Student: The target is the bacterial protein PqqD: MKCLQRNPDIVWRHEKRREQEILKALEGGEDVSDRGSVILIISGMMHQLNLVGGAVWDLCDGSRTLDQIVDEMARDFDVEREILREDVEEFVNDLVERGWLAHV

The starting binder is a nanobody: EVQLVESGGGLVQAGGSLRLSCAASGFLLSENNNYWYRQAPGKEREWVAAITVDGSIGYADSVKGRFTISRDNSKNTVYLQMNSLKPEDTAVYYCNVQRRQSKFLYQLYWGQGTQVTVSS

Structure prediction before any mutation:
């Protein structure tokens, strides 16, 4: 089982104030699926990961397998584990193909 | 090539009105959620208004009842009508589009901004 690691050459930031605003909006019943606090700058373009994508990205430090990432996230997200795993796997595979994540 | 170009900013007296425009090229505004943000000197950029793909509209509390967002899909343009302007509305106003790339990933596009200055 290989672990997942962020490409260390990618510039990114986690905007904690923005995260708190998003969490507050979510508690108020707003749809926040297009909002996130993790911003990547790749080839001069800004990319945003939403709350779920940002959580995956944060956990990809080379120490966790896909299933371990899903297990940690299932504690915090109100979604069926198998649905979460399918979505996270698809996302991880996309980012690996882009070179933004790697198996280590 | 994707571009967002804001226009319509300027100097206006308190109580006055301005209409901002954001014209898009290289993609359709109707297929994306559209946002207005603003940034006053020395402050963080803040959300002002949104119009979603399905036509749902939202406003920040500070502008509700005074500002109106709308979209003209035939002109690929989103508007911000600003009425009853106050000095605290003084800021650079930005058009923003967040284009979905995948379920968790969005490409962010910003215009260059248009200055709005409200004098007392």
């Amino acid at each position: 089982m290989k672990c997942l690691q962020r490409n260390p050459d990618i510039v990114w930031r986690h905007e904690k104030r923005r995260e708190q605003e998003i969490l507050k909006a979510l508690e108020g019943g707003e749809d926040v699926s297009d909002r996130g606090s993790v911003i990547l700058i790749i080839s001069g373009m800004m990319h945003q990961l939403n709350l779920v994508g940002g959580a995956v990205w944060d956990l990809c430090d080379g120490s966790r397998t896909l299933d371990q990432i899903v297990d940690e996230m299932a504690r915090d997200f109100d979604v069926e584990r198998e649905i979460l795993r399918e979505d996270v796997e698809e996302f991880v595979n996309d980012l690996v193909e882009r070179g933004w994540l790697a198996h280590v | 090539e994707v571009q967002l170009v804001e226009s319509g900013g300027g100097l206006v007296q308190a109580g006055g009105s301005l209409r901002l425009s954001c014209a898009a090229s290289g993609f359709l505004l109707s297929e994306n959620n559209n946002y207005w943000y603003r940034q006053a000197p020395g402050k963080e950029r803040e959300w002002v208004a949104a119009i979603t793909v399905d036509g749902s509209i939202g406003y920040a509390d500070s502008v509700k009842g005074r500002f109106t967002i709308s979209r003209d899909n035939s002109k690929n343009t989103v508007y911000l009508q600003m009425n009853s302007l106050k000095p605290e509305d003084t800021a650079v106003y930005y058009c923003n589009v967040q284009r979905r790339q995948s379920k968790f990933l969005y490409q962010l596009y910003w215009g260059q901004g248009t200055q709005v200055t409200v004098s007392s």

How does it sit, numbering each chain sequentially rather than by an antibody scheme?

Tutor: Every structure, gain and loss here is a computed estimate, not a measurement. The binder's CDR3 runs along a target strand, with Phe104, Tyr106 and Leu108 making backbone hydrogen bonds to target Asn50, Gln48 and Met46. Binder Lys103 forms a salt bridge with target Asp87, and CDR1's Asn33 and Tyr35 hydrogen-bond to target Asp34.

Student: The first round mutates binder Leu105, which rests against target Leu49 and Trp100, to Gly. How does that affect binding?

Tutor: Negatively, the predictions say. No reliable pose emerges, perhaps because glycine removes a hydrophobic anchor and loosens the backbone.

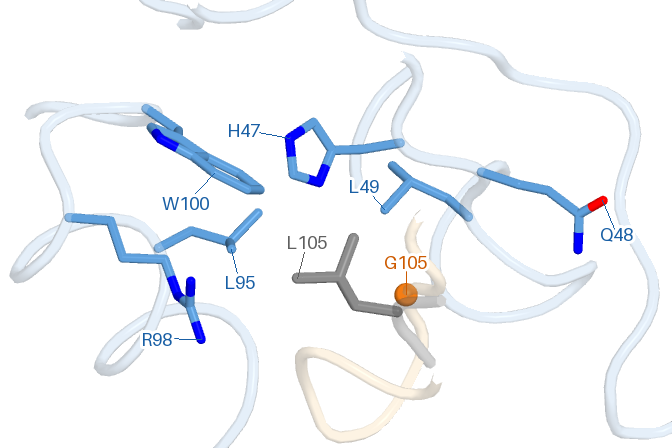
Leu105 to Gly near target Leu49 and Trp100, with the old side chain gray, the new residue orange and target residues blue. In every panel, a dashed line is a polar contact in that particular model; the discussion ignores those that don't recur across predictions.

Student: Next come Phe104 to Trp and Gln107 to Arg. Phe104 lies against target Asn50, Val52, Gly53, Asp87 and Phe91, and Gln107 against target Met45 and His47. Stronger or weaker?

Tutor: Weaker, as modelled, with no dependable placement. Tryptophan may be too bulky, but either mutation could be responsible.

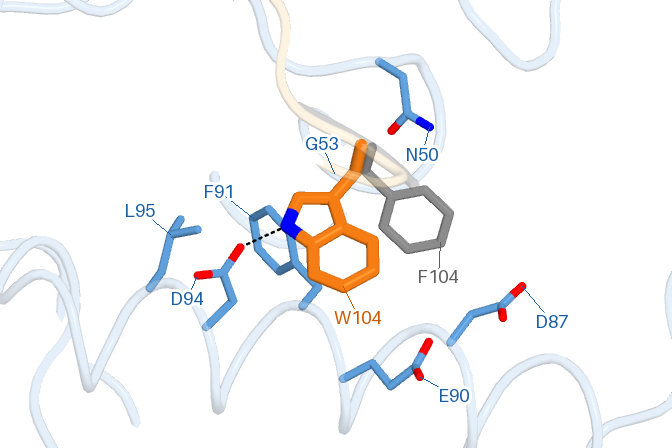
Phe104 to Trp near target Asn50, Gly53 and Phe91.

Student: Does Phe104 to Val with Tyr106 to Gly gain affinity? Tyr106 hydrogen-bonds to target Ser33 and leans on it and Asp34.

Tutor: No, predicted affinity falls sharply, and the pose is uncertain. Losing two aromatic rings probably strips away much of the packing, though their shares can't be separated.

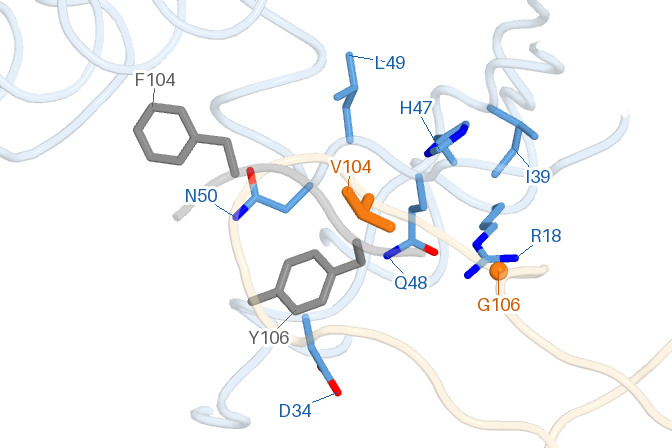
Phe104 to Val and Tyr106 to Gly, overlaid on the earlier pose near target Asp34, Gln48 and Asn50.

Student: Leu108 contacts target Met46 and Gln48. Which way does Leu108 to Phe shift affinity?

Tutor: Downward, by prediction, with no convincing pose. A rigid ring may fit poorly beside the paired strands.

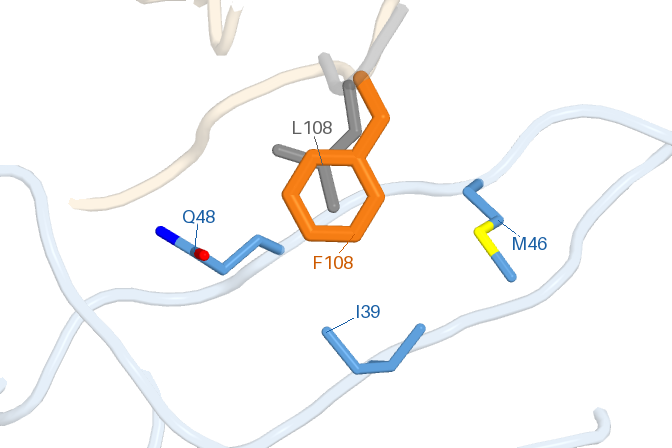
Leu108 to Phe near target Ile39, Met46 and Gln48.

Student: Gln98 only grazes target Asp34 and Gln48. What is the impact of Gln98 to Asn?

Tutor: Predicted to be positive, so this becomes the best design so far. Asn98 hydrogen-bonds to the backbone of target Asp34; the shorter side chain seems to position its amide better.

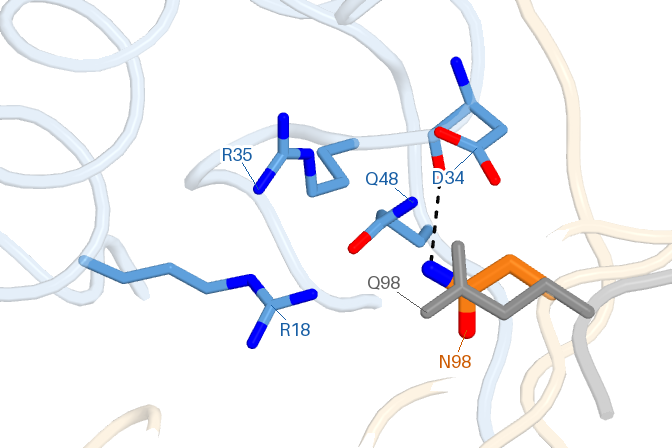
Gln98 to Asn near target Asp34, Arg35 and Gln48.

Student: Ser56, in CDR2, has no consistent target contact. Does Ser56 to Arg make a stronger or weaker binder?

Tutor: A stronger one, as computed, and it is kept. Arg56 hydrogen-bonds to the backbone of target Leu26, plausibly because it has the reach serine lacks. Binder framework residues Tyr37 and Trp47 also engage target Arg35 and Glu21, respectively.

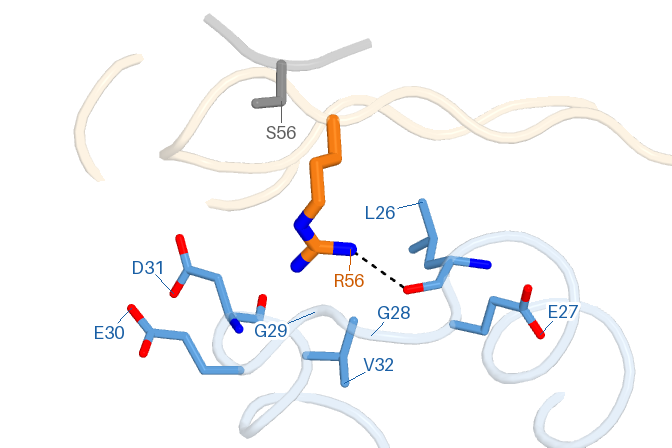
Ser56 to Arg near target Leu26, Glu30 and Asp31.

Student: Now Asn98 to Gln with Gln101 to Met. Asn98 here bonds to target Asp34 and Gln48, while Gln101 brushes target Arg98. Is that an affinity gain?

Tutor: No, modelled affinity drops. Gln98 keeps only the Gln48 bond, binder Tyr35 loses its bond to target Asp34, and Met101 adds no real contact. That fits the earlier preference for asparagine, though methionine may contribute.

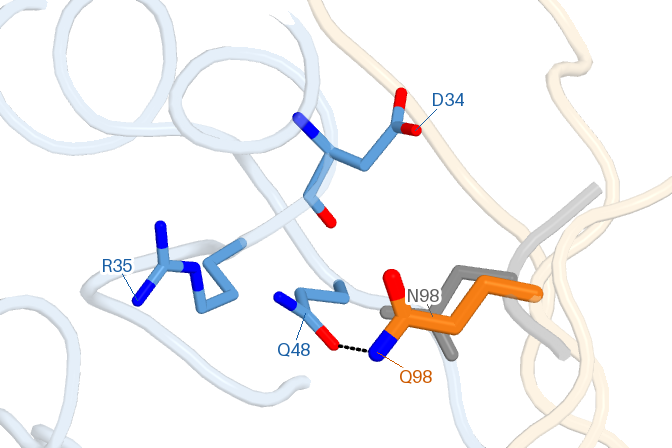
Asn98 to Gln near target Asp34, Arg35 and Gln48.

Student: Gly55 has no regular target contact, and Ser102 hydrogen-bonds to target Asp94. Where do Gly55 to Asp and Ser102 to Thr take affinity?

Tutor: Far upward in the predictions, and both are carried forward. Asp55 still has no regular partner, and Thr102 merely skims target Asp94 and Arg98. Binder Arg56 trades its bond to target Leu26 for one to Glu30's backbone. The loops may settle better, but the contacts don't explain so large a gain or single out either mutation.

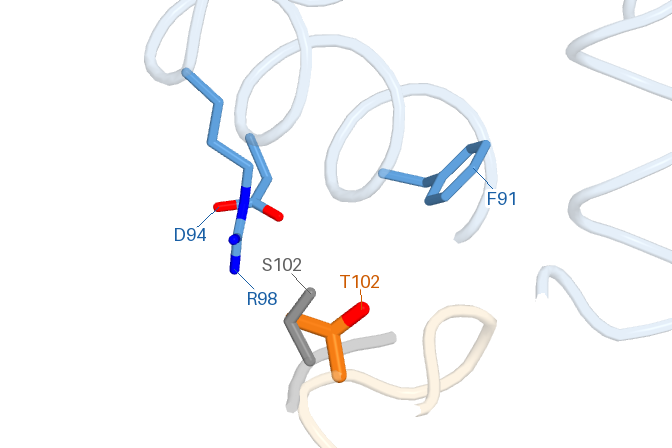
Ser102 to Thr near target Phe91, Asp94 and Arg98.

Student: What impact do Ala50 to Ile and Arg56 to Leu have? Ala50 grazes target Ile22 and Leu26; Arg56 now lies against target Leu26 and Gly29 and bonds to the Gly28 and Glu30 backbones.

Tutor: A very negative one, as modelled. Neither new residue holds a contact. Leucine's side chain cannot donate hydrogen bonds, a likely cost, though isoleucine might also crowd the interface.

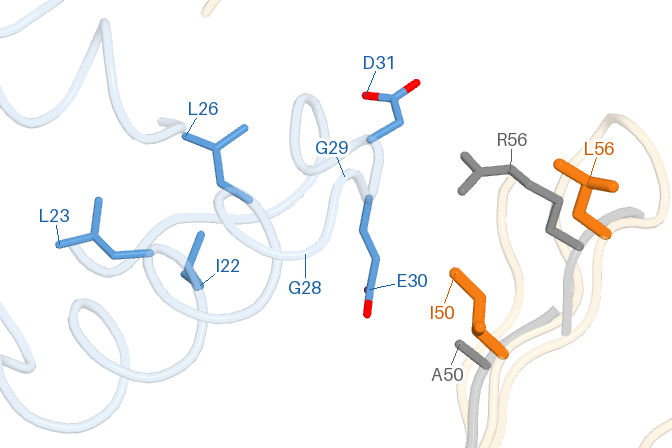
Arg56 to Leu and Ala50 to Ile near target Ile22, Leu26 and Glu30.

Student: Leu108 now touches target Ile39 as well as Met46 and Gln48. Is Leu108 to Val stronger or weaker?

Tutor: Weaker, by prediction. Valine keeps the backbone pairing but misses Ile39. Since phenylalanine also fared worse, leucine's size and shape seem to suit this spot.

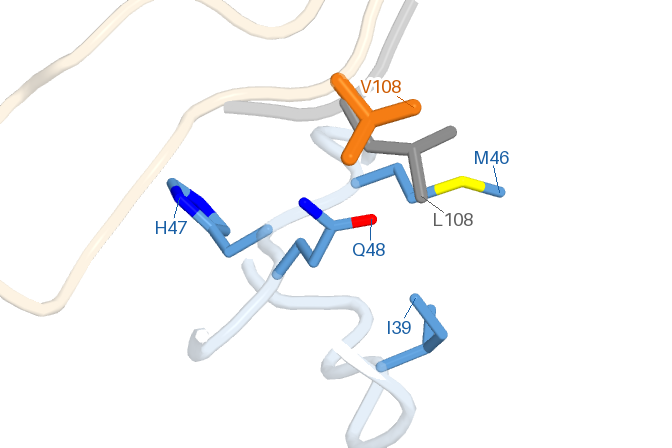
Leu108 to Val near target Ile39, Met46 and Gln48.

Student: Phe104 still nestles between target Val52, Gly53 and Phe91. Does Phe104 to Tyr gain affinity?

Tutor: No, computed affinity plunges. The backbone bond survives, but the ring leaves target Asn50, Val52, Gly53 and Asp87, packing only against Glu90 and Phe91. The pocket apparently cannot accommodate the hydroxyl.

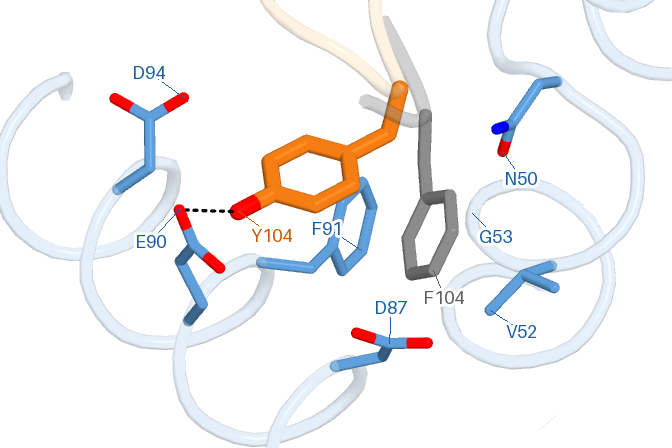
Phe104 to Tyr near target Val52, Gly53, Glu90 and Phe91.

Student: Arg56 holds the target loop around Gly29, and Thr102 skims target Asp94 and Arg98. Which way do Arg56 to Ser and Thr102 to Ser move affinity?

Tutor: Steeply downward, the modelling suggests. Ser102 regains its bond to target Asp94, but Ser56 has no stable contact. Losing arginine's reach probably matters, although this pair doesn't isolate it.

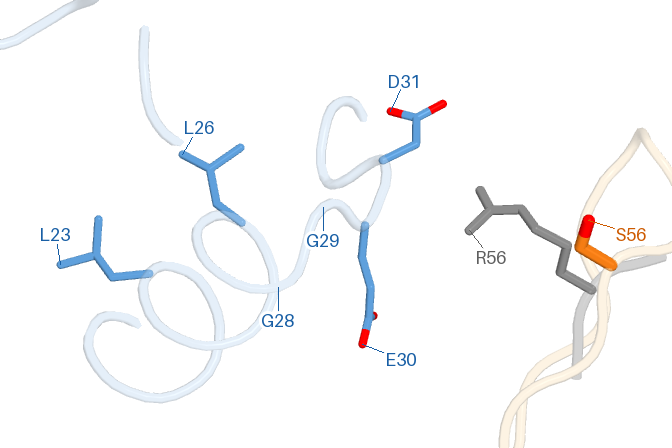
Arg56 to Ser near target Leu26, Gly28 and Glu30.

Student: What does Leu105 to Gly do in the best design so far, where leucine still meets target Leu49 and Trp100?

Tutor: Its predicted impact is strongly negative. Glycine only brushes target His47, Gln48 and Leu49, and the distant binder Arg56 loses its bonds to target Gly28 and Glu30. Leucine seems to steady the whole pose.

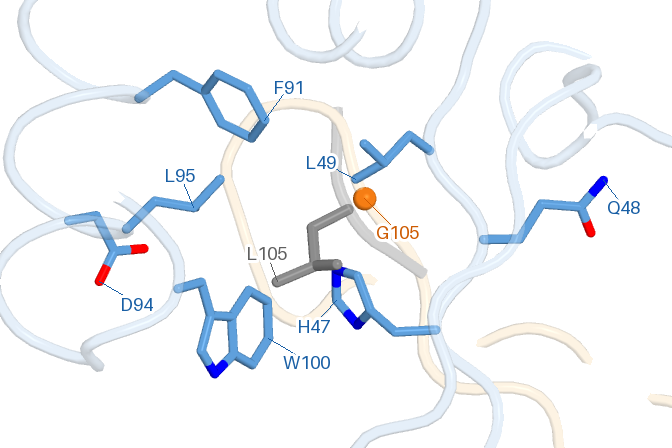
Leu105 to Gly near target Leu49, Leu95 and Trp100.

Student: Tyr35 sits against target Ile22, Asp34 and Arg35, hydrogen-bonding to Asp34. Is Tyr35 to Glu stronger or weaker?

Tutor: Much weaker, as computed. Glutamate makes only glancing contact with target Arg18 and Arg35. It lacks the ring's packing surface, and target Asp34 may repel it.

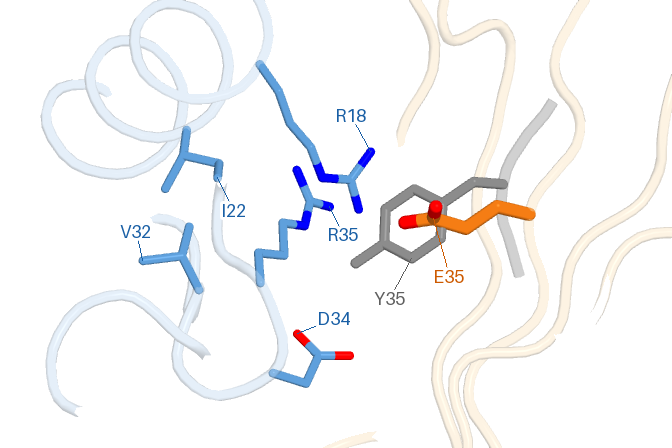
Tyr35 to Glu near target Arg18, Asp34 and Arg35.

Student: Asn98 now bonds to target Arg35 and the Asp34 backbone. Does Asn98 to Lys raise affinity?

Tutor: No, the prediction is a large loss. Lysine bonds to target Asp34 and Gln48 but not Arg35, and binder Asn33 and Tyr35 lose their packing against Asp34. Like glutamine, it may be too long, and it puts positive charge near an arginine.

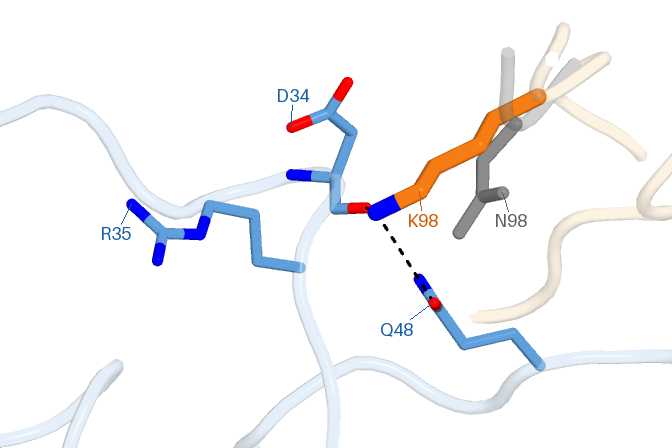
Asn98 to Lys near target Asp34, Arg35 and Gln48.

Student: Which way does Tyr35 to Val shift affinity, given tyrosine's contacts with target Ile22, Asp34 and Arg35?

Tutor: Far downward, by prediction. Valine keeps no lasting contact. Since this uncharged replacement also suffers, tyrosine's reach, ring and hydroxyl probably matter beyond any charge effect.

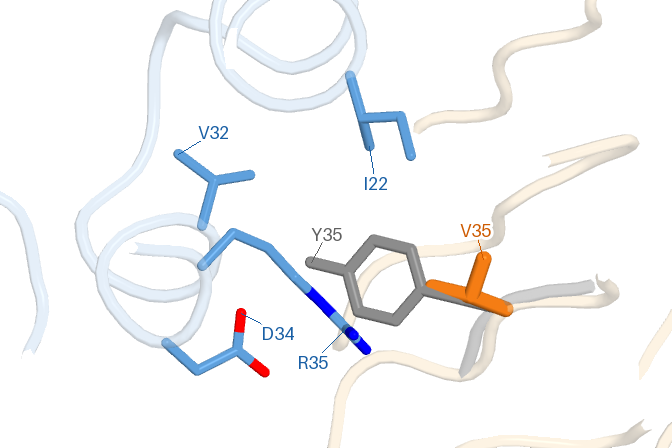
Tyr35 to Val near target Ile22, Asp34 and Arg35.

Student: Which design comes out best overall?

Tutor: The one with Gly55 to Asp, Ser56 to Arg, Gln98 to Asn and Ser102 to Thr. It is predicted to bind far better than the start, with a confidently modelled interface: EVQLVESGGGLVQAGGSLRLSCAASGFLLSENNNYWYRQAPGKEREWVAAITVDDRIGYADSVKGRFTISRDNSKNTVYLQMNSLKPEDTAVYYCNVNRRQTKFLYQLYWGQGTQVTVSS

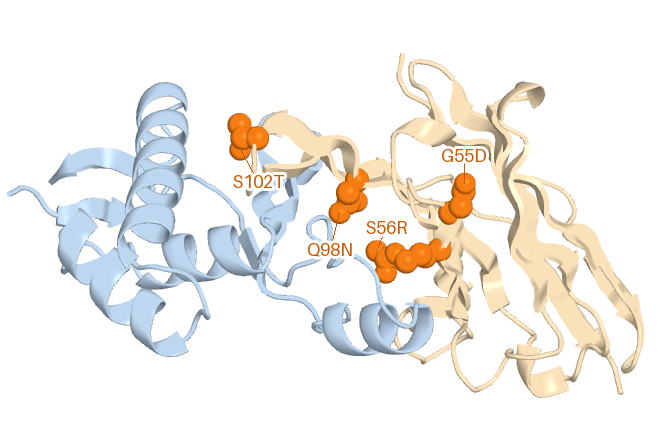
The final complex, with the target pale blue, the binder pale orange and side chains that differ from the start as orange spheres.

Student: So what does this target want from a binder?

Tutor: The predictions favor a CDR3 paired with the target backbone from Met46 to Asn50. Along it, they favor binder Phe104 against target Val52, Gly53 and Phe91, Leu105 against target Leu49 and Trp100, and Leu108 reaching target Ile39. Binder Lys103 and Tyr106 keep their contacts, though neither is tested alone.

Around target Asp34 and Arg35, they favor tyrosine at binder position 35 and a short amide at 98. At binder position 56, they favor arginine's long reach to the target loop backbone. Asp55 and Thr102 are supported only as a pair.

They disfavor glycine at binder position 105, even an added hydroxyl at 104, resizing 108, lengthening 98, and giving up Tyr35 or Arg56.